# A nanobody against an ATPase, mutation by mutation

A phenylalanine on a helix was the only aromatic residue at the site we are about to visit. It belonged to our target, an ATPase or possibly one domain of it, and the binder was a nanobody of 119 residues. All the structures and binding effects here came from computation, so please take none of them as experimental results.

The target sequence: MSQTIAAIGEQALLDGFRLAGVSVFASSTDEEIRRAWTALPAHTAVVILTPRSAHALAPVMADPRSPMTVVLP

The starting nanobody: QVQLQESGGGLVQPGGSLRLSCAASGFTYGVFLLSWVRQAPGEGREWVSTIIPIIDSAYYADSVKGRFTIARDNVKNTLYLLMDSLKSDDTAVYYCARTVVRRGSPVYWGQGTQVTVSS

Co-folded model of the target and the binder:
């Protein structure tokens, strides 16, 4: 299966990524953010995170088996 | 500040091939995605393919997998779309785009190049 790219966080910050084929998981609470993370497709290569999402996911991002993450500045 | 210009479109028969080019002038700071998006007459824009420069990897819409290849030449600052086994459904204006990985996800668009697959 081909690799994919996802984004997790507040919809208003991420909507432009949809036209680049990014799977946007609109998430506004820590619970939604963590659920989106566990629902990521197995072949997800890069995950774009809002600052809120990166904070909520900090414990899991240290795992070397996790996909590469890029936090929005 | 980046300017994008597509070229290479044209009229082809079903089963034919084309190579589209997207020349970029100027520079985009930060992390960005490089994409081809198409729009058929009277329809919305449809994502075709994206290359992820940070990992040098590409992915494709299901409708074009196995037929289209996205590639780039960093020295020439040019993005390509190699299209094989063209079908009438591929008829559209093809745009290259850069999506910046920052808040608001700004997108820079080219002017578009017409691809027509006659049937």
């Amino acid at each position: 299966m081909s690799q994919t790219i996802a984004a997790i966080g507040e919809q208003a910050l991420l909507d432009g990524f949809r036209l680049a084929g990014v799977s946007v998981f609109a998430s506004s609470t820590d619970e939604e953010i963590r659920r989106a993370w566990t629902a990521l497709p197995a072949h997800t290569a890069v995950v774009i995170l809002t600052p809120r999402s990166a904070h909520a996911l900090a414990p899991v991002m240290a795992d070397p088996r996790s996909p590469m993450t890029v936090v929005l500045p | 500040q980046v300017q994008l210009q597509e070229s290479g479109g044209g009229l082809v028969q079903p089963g034919g091939s084309l190579r589209l080019s997207c020349a970029a002038s100027g520079f985009t700071y930060g992390v960005f995605l490089l994409s081809w998006v198409r729009q058929a007459p009277g329809e919305g824009r449809e994502w075709v393919s994206t290359i992820i420069p940070i990992i040098d990897s590409a992915y494709y819409a299901d409708s074009v997998k196995g037929r289209f290849t996205i590639a780039r030449d960093n020295v020439k600052n040019t993005l390509y779309l190699l299209m094989d086994s063209l079908k009438s459904d591929d008829t559209a204006v093809y745009y290259c785009a850069r999506t910046v990985v920052r808040r608001g996800s700004p997108v820079y668009w080219g002017q578009g190049t017409q691809v027509t697959v006659s049937s």

Numbering runs sequentially along each chain, with no antibody scheme. That phenylalanine was target F17, and its helix also carried L13, G16, L19 and A20. Nearby, the target's strands offered I5, V46, I48, M68, V70 and V71, and its chain ended in L72 and P73. The starting nanobody met this largely hydrophobic surface with CDR2 toward the strands and CDR3 along the helix and tail. Every mutation was in the binder, and each mutant was built on the running best and compared with it.

1. Given P106T, the mutant was expected to surpass the starting design in binding by a wide margin. Neither proline nor threonine at this CDR3 position made steady contact with the target. Elsewhere, binder F32 gained packing against target F17, I48 and V70, while binder R102 and R103 lost theirs. Removing proline may have let the loops settle differently. P106T was carried forward.

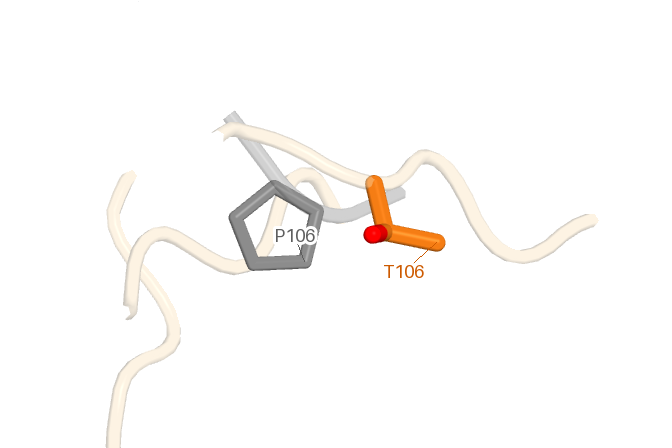
Binder P106T is shown with the old side chain in gray and the new in orange; target residues, blue in these close-ups, are too distant to appear here. Throughout, dashed lines are the polar contacts of just the one model drawn; only those that persist from model to model count as bonds in the text.

2. When introduced together, I54K+T99F improved predicted binding. In CDR2, I54 had only grazed target V70, whereas lysine rested against it and hydrogen-bonded to the backbone of target V71. In CDR3, T99 had touched target F17 alone, whereas phenylalanine covered G16, F17, L19 and A20. A flat ring plausibly suited a helix face left open by glycine and alanine, though this mutant could not apportion the credit. Both mutations joined the running best.

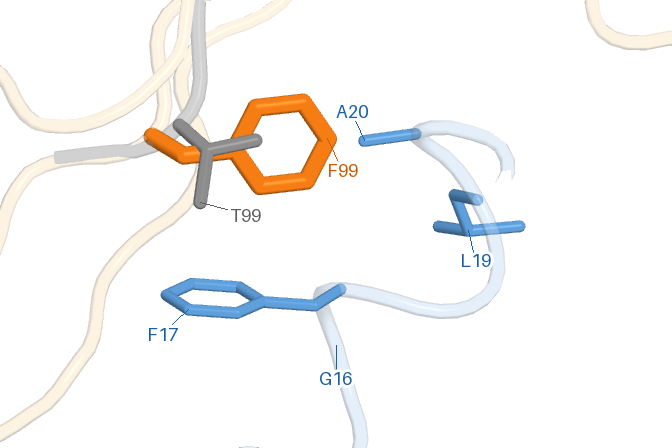
Binder T99F is shown with target G16, F17, L19 and A20.

3. For S35I, the predicted binding outlook was strongly negative. Serine and isoleucine at this CDR1 position both touched target A20, but binder F99 lost target L19 and binder V101 lost target F17. The larger, branched side chain probably crowded CDR3 away from the helix. Serine stayed.

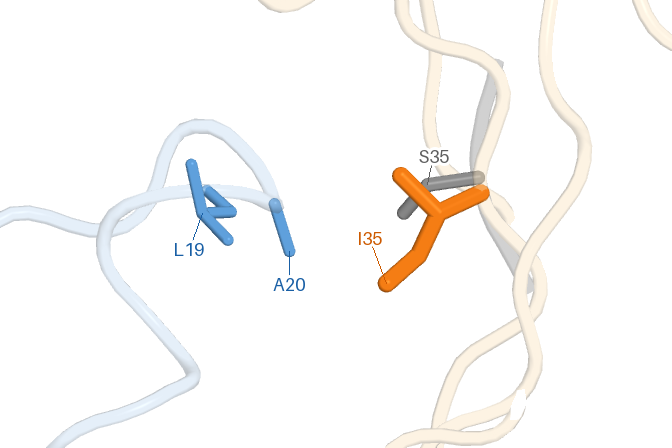
Binder S35I is shown with target L19 and A20.

4. Given L33D, the mutant was expected to bind far less well than the running best. Leucine in CDR1 had leaned on target F17; with aspartate, the complex could not be modelled reliably, leaving no new contacts to inspect. Burying a charge in hydrophobic surroundings was a likely cost, and the mutation was dropped.

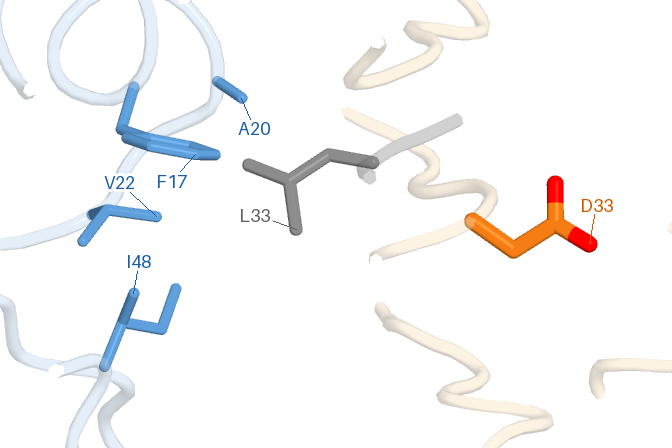
Binder L33D appears with target F17, A20, V22 and I48.

5. When introduced into this binder, V101L+S105D impaired predicted binding. Leucine kept valine's contacts with target F17, L72 and P73. Aspartate, however, lost serine's packing against target L13 and its hydrogen bond to that residue's backbone. Binder F32 also left target P73, and binder K54 left target V70. Either CDR3 mutation could have been responsible, and neither was kept.

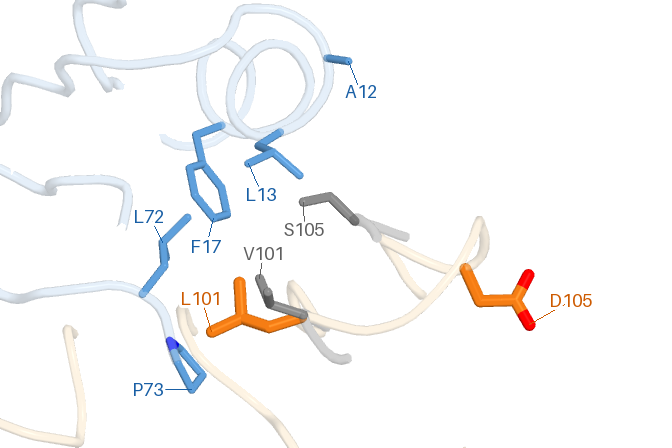
Binder V101L+S105D appears with target A12, L13, F17, L72 and P73.

6. For T50V, the computed binding outlook was much poorer. This CDR2 threonine had touched target I5 and hydrogen-bonded to the backbone of target A20. Valine, similar in shape but without the hydroxyl, only brushed them, and binder S35, I52 and S105 lost packing too. The hydrogen bond seemed to help seat the whole interface, so threonine remained.

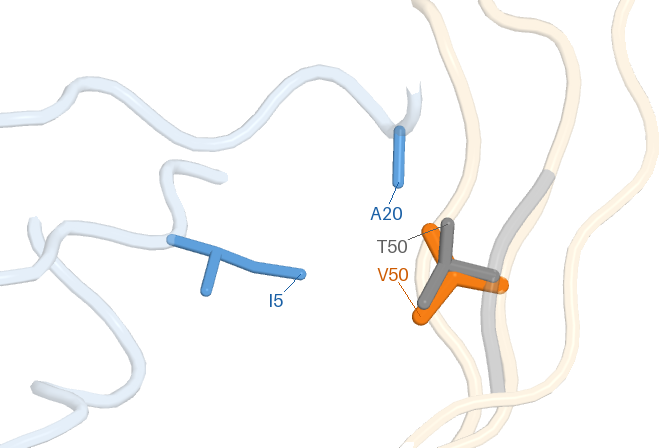
Binder T50V is shown beside target I5 and A20.

7. With Y59L, the mutant was expected to fall far short of the running best in binding. At this CDR2 position, leucine still reached target I5 and V46, as tyrosine had. Binder I52 gained target V70, and binder S105 lost its packing against target L13. Those shifts hardly explained so large a drop; perhaps the broad ring covered the strands better. Tyrosine was retained.

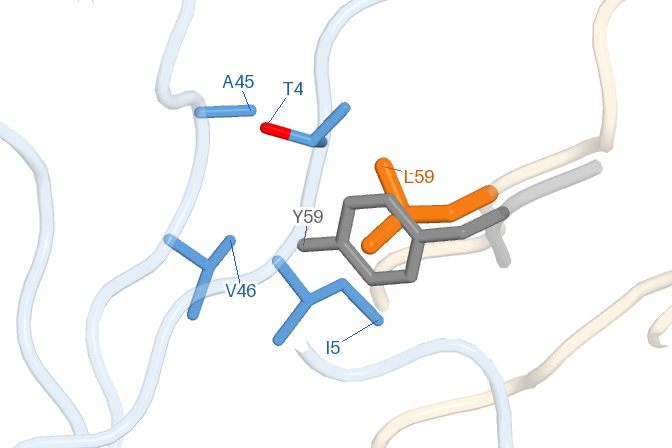
Binder Y59L is shown with target T4, I5, A45 and V46.

8. Introducing F32I had essentially no effect on predicted binding. Phenylalanine in CDR1 had spanned target F17, I48, V70, L72 and P73; isoleucine kept only F17 and L72, and binder K54 lost its contacts. In possible compensation, binder I52 reached target I5, binder I55 reached target V46, and binder D62 hydrogen-bonded to the backbone of target S2. The running best kept F32.

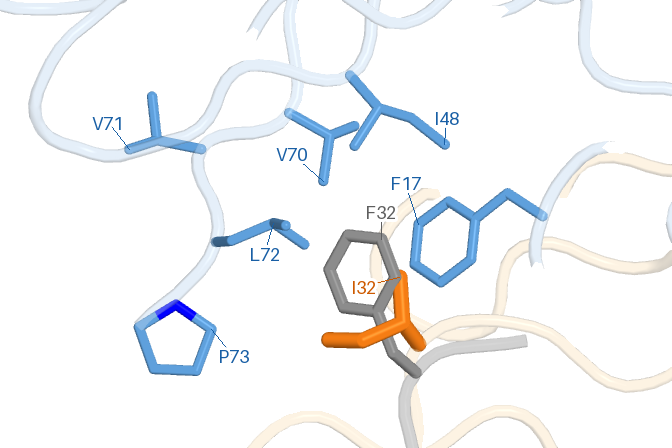
Binder F32I appears among target F17, I48, V70, V71, L72 and P73.

9. For F99L, the predicted binding outlook was negative. The ring had covered target G16, F17, L19 and A20, but leucine reached only F17. Binder S105 traded its hold on target L13 for a hydrogen bond to the backbone of target D15. New contacts from binder D62 and V107 apparently could not replace the lost coverage, and phenylalanine stayed.

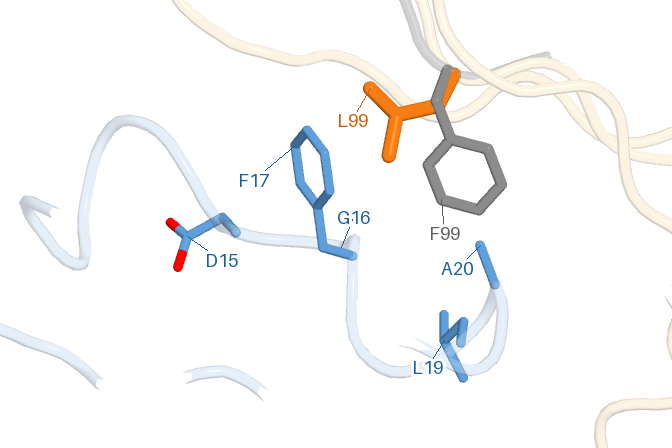
Binder F99L is shown with target D15, G16, F17, L19 and A20.

10. Given S105A, the mutant was expected to bind less well than the running best. Serine had packed against target L13 and hydrogen-bonded to its backbone, whereas alanine scarcely reached it. Binder I55 gained target V46, but the mutation was not kept. Since aspartate had lost the same bond in mutant 5, a small hydrogen-bond donor seemed to suit this spot.

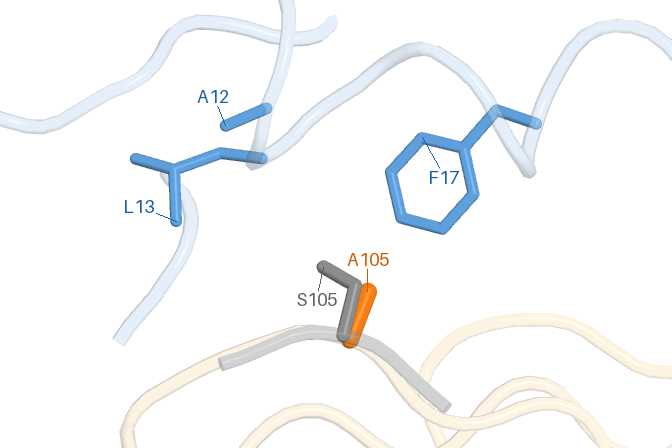
Binder S105A appears beside target A12, L13 and F17.

11. When introduced into this binder, F99V severely impaired predicted binding. Of the ring's partners on the target helix, valine retained only F17. Binder V107 picked up target G16, but binder F32 and S105 lost some packing. Phenylalanine, leucine and valine thus ranked in order of size, suggesting that this position needed reach and breadth. Valine was set aside.

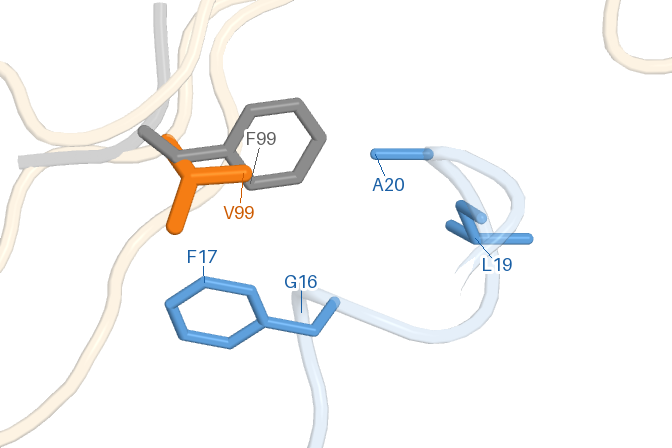
Binder F99V is shown with target G16, F17, L19 and A20.

12. For L33T, the modelled binding outlook was strongly negative. Threonine made only glancing contact with target F17, where leucine had rested. Binder T50 also lost its hydrogen bond to target A20, binder S35 left that same alanine, and binder F99 left target L19. A shorter, more polar side chain probably failed to support its neighbours. Leucine remained.

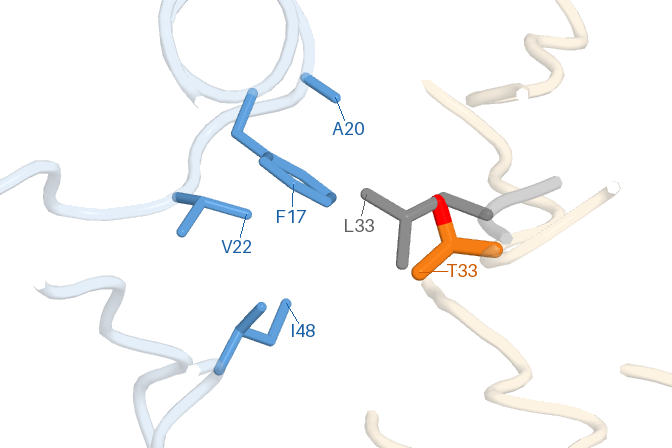
Binder L33T appears with target F17, A20, V22 and I48.

13. Given F32L+K54A, the mutant was expected to trail far behind the running best in binding. Leucine kept only target F17 from the ring's broad footprint, and alanine lost lysine's contacts with target V70 and V71. Binder I55 left target V70 as well. Despite gains elsewhere, releasing this edge of the site was probably costly, though the blame could not be divided. Both mutations were dropped.

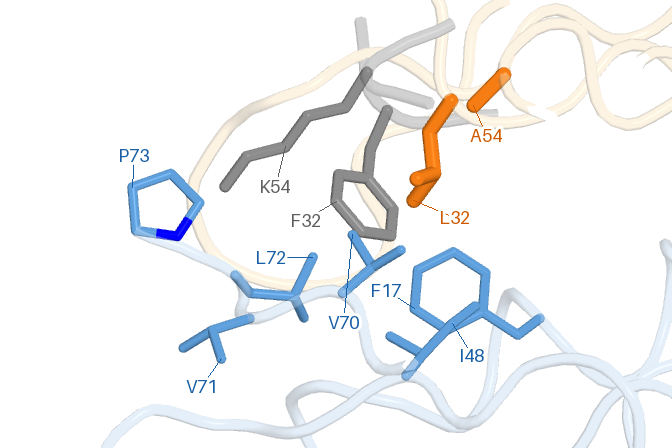
Binder F32L+K54A is shown with target F17, I48, V70, V71, L72 and P73.

14. Introduced together, I55L+Y59I greatly weakened predicted binding. Leucine at 55 kept target M68 and V70 and added V46, while isoleucine at 59 kept target I5 but exchanged V46 for T4. Binder K54 lost its hydrogen bond, and binder F32 and S105 lost some packing. Mutant 7 made the missing tyrosine a reasonable suspect, without clearing I55L. Neither mutation went forward.

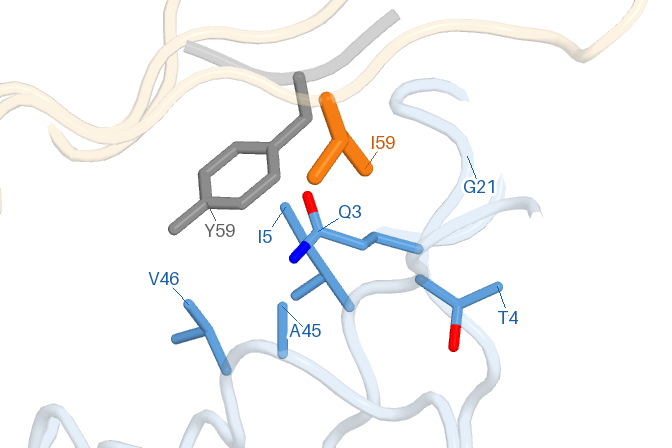
Binder Y59I appears with target Q3, T4, I5, G21, A45 and V46.

15. For G104A, the predicted binding outlook was about neutral. Glycine and alanine at this CDR3 position both just skimmed target L13, and no other contacts changed. There seemed to be room for a methyl group, but little for it to do. The running best kept glycine.

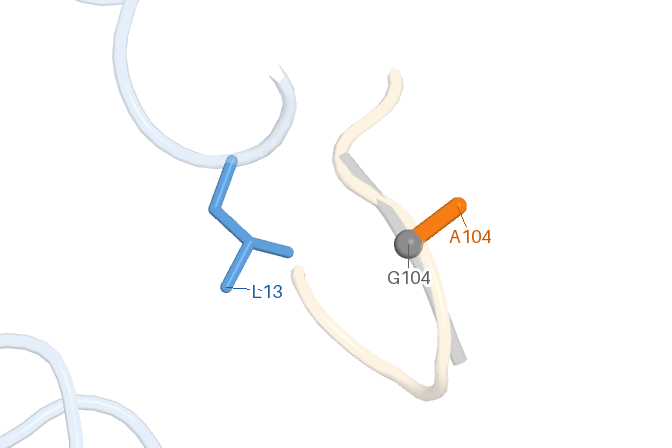
Binder G104A is shown beside target L13.

16. Given F32W, the mutant was expected to fall short of the running best in binding. Tryptophan lay along target V70, V71, L72 and P73 but gave up phenylalanine's contacts with target F17 and I48. Binder K54 also lost its hydrogen bond. The larger ring may have been too bulky to sit between helix and strand, and it was not adopted.

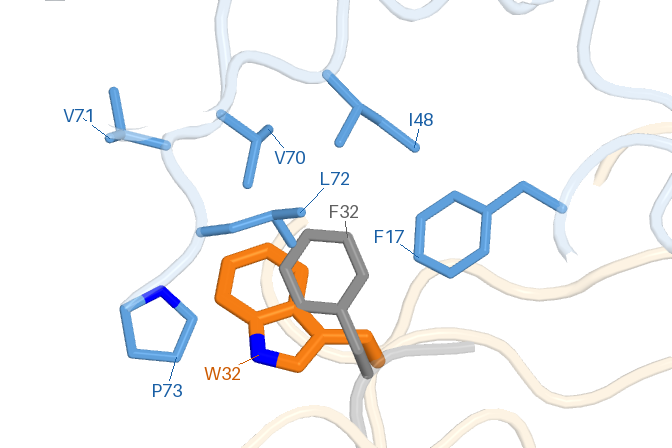
Binder F32W appears among target F17, I48, V70, V71, L72 and P73.

17. When introduced into this binder, L33H sharply impaired predicted binding. Leucine had packed against target F17, but with histidine no dependable arrangement of the complex emerged. Aspartate, threonine and histidine differ in shape, yet all are more polar than leucine, which pointed to a need for a hydrophobic side chain here. Leucine again stayed.

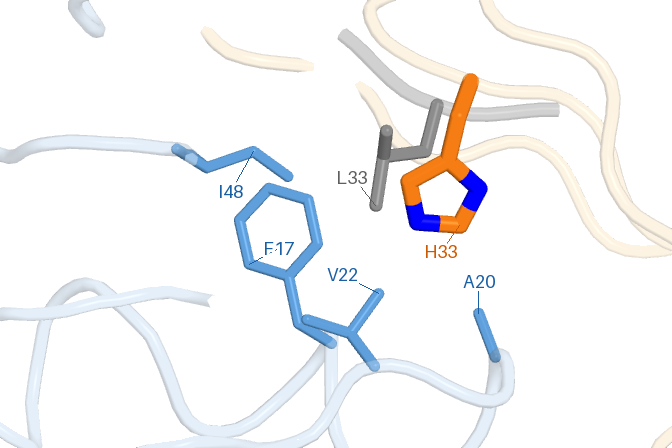
Binder L33H is shown with target F17, A20, V22 and I48.

18. For P53V, the predicted binding outlook was positive. Neither residue at this CDR2 position made lasting contact with the target, but the neighbouring binder I52 gained packing against target I48. Releasing proline's backbone constraint may have let the loop fit the strands more closely. P53V entered the running best.

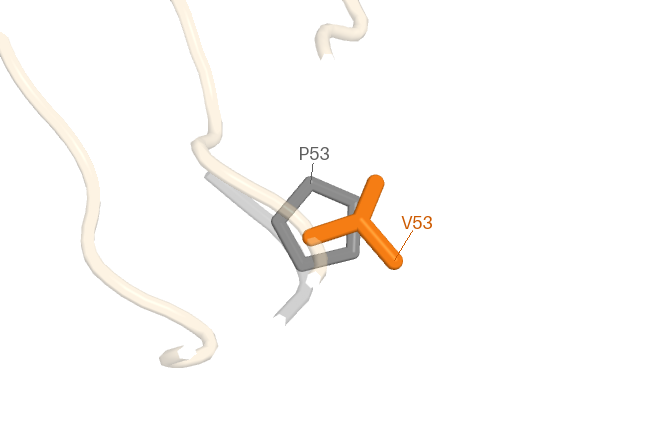
Binder P53V is shown with no target residue near enough to be drawn.

19. Given Y59L+G104E, the mutant was expected to bind far more weakly than the running best. Leucine kept tyrosine's contact with target I5 but swapped V46 for Q3, while glutamate, like glycine, only brushed target L13. Binder I52 shifted from target I48 to I5. Y59L had been very costly alone and could account for this result, leaving the effect of G104E unknown. Neither was kept.

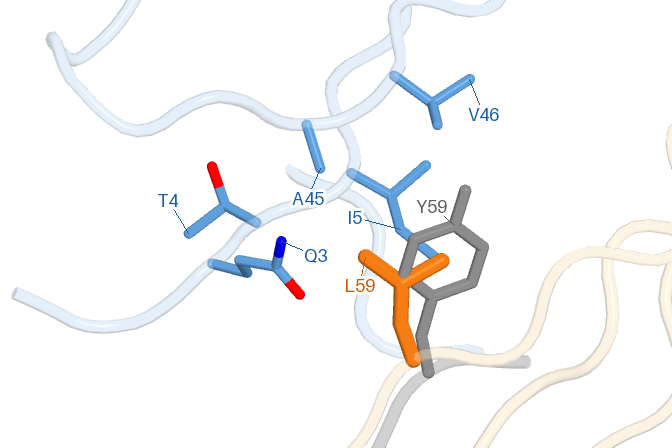
Binder Y59L appears with target Q3, T4, I5, A45 and V46.

The overall best was therefore mutant 18, carrying P53V+I54K+T99F+P106T. It was predicted to bind far better than the starting nanobody, and its interface was modelled with confidence.

Its sequence: QVQLQESGGGLVQPGGSLRLSCAASGFTYGVFLLSWVRQAPGEGREWVSTIIVKIDSAYYADSVKGRFTIARDNVKNTLYLLMDSLKSDDTAVYYCARFVVRRGSTVYWGQGTQVTVSS

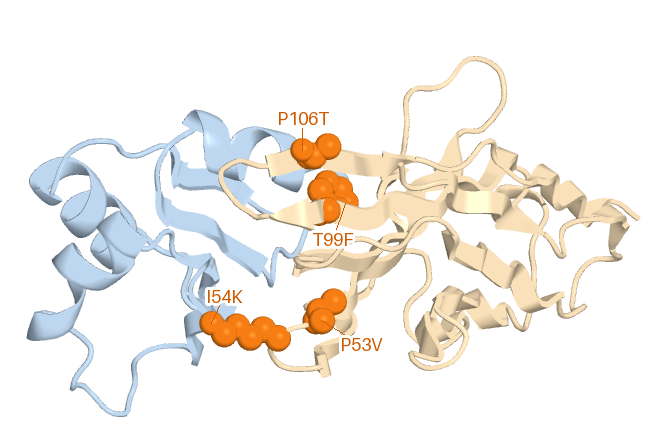
The whole final complex is shown with the target in pale blue, the binder in pale orange and the side chains of P53V+I54K+T99F+P106T as orange spheres.

So what did this target want from a binder? The predictions favored hydrophobic cover around target F17: leucine at binder 33, a broad phenylalanine at 99 lying along the helix, and phenylalanine or isoleucine at 32, with binder V101 alongside. Over the strands they favored tyrosine at binder 59, accompanied by the aliphatic I52 and I55. They also favored small hydroxyl side chains that reached the target backbone, binder T50 to target A20 and binder S105 to target L13. Binder K54 made another backbone bond, although its own worth was never isolated. Just outside the interface, valine at binder 53 and threonine at 106 were preferred to proline, apparently for the contacts they allowed other residues to make.

As for what to avoid in the binder, the predictions argued against polar or charged residues at 33, added bulk at 35, tryptophan at 32, aliphatic replacements for the rings at 59 and 99, and removal of the hydroxyls at 50 and 105.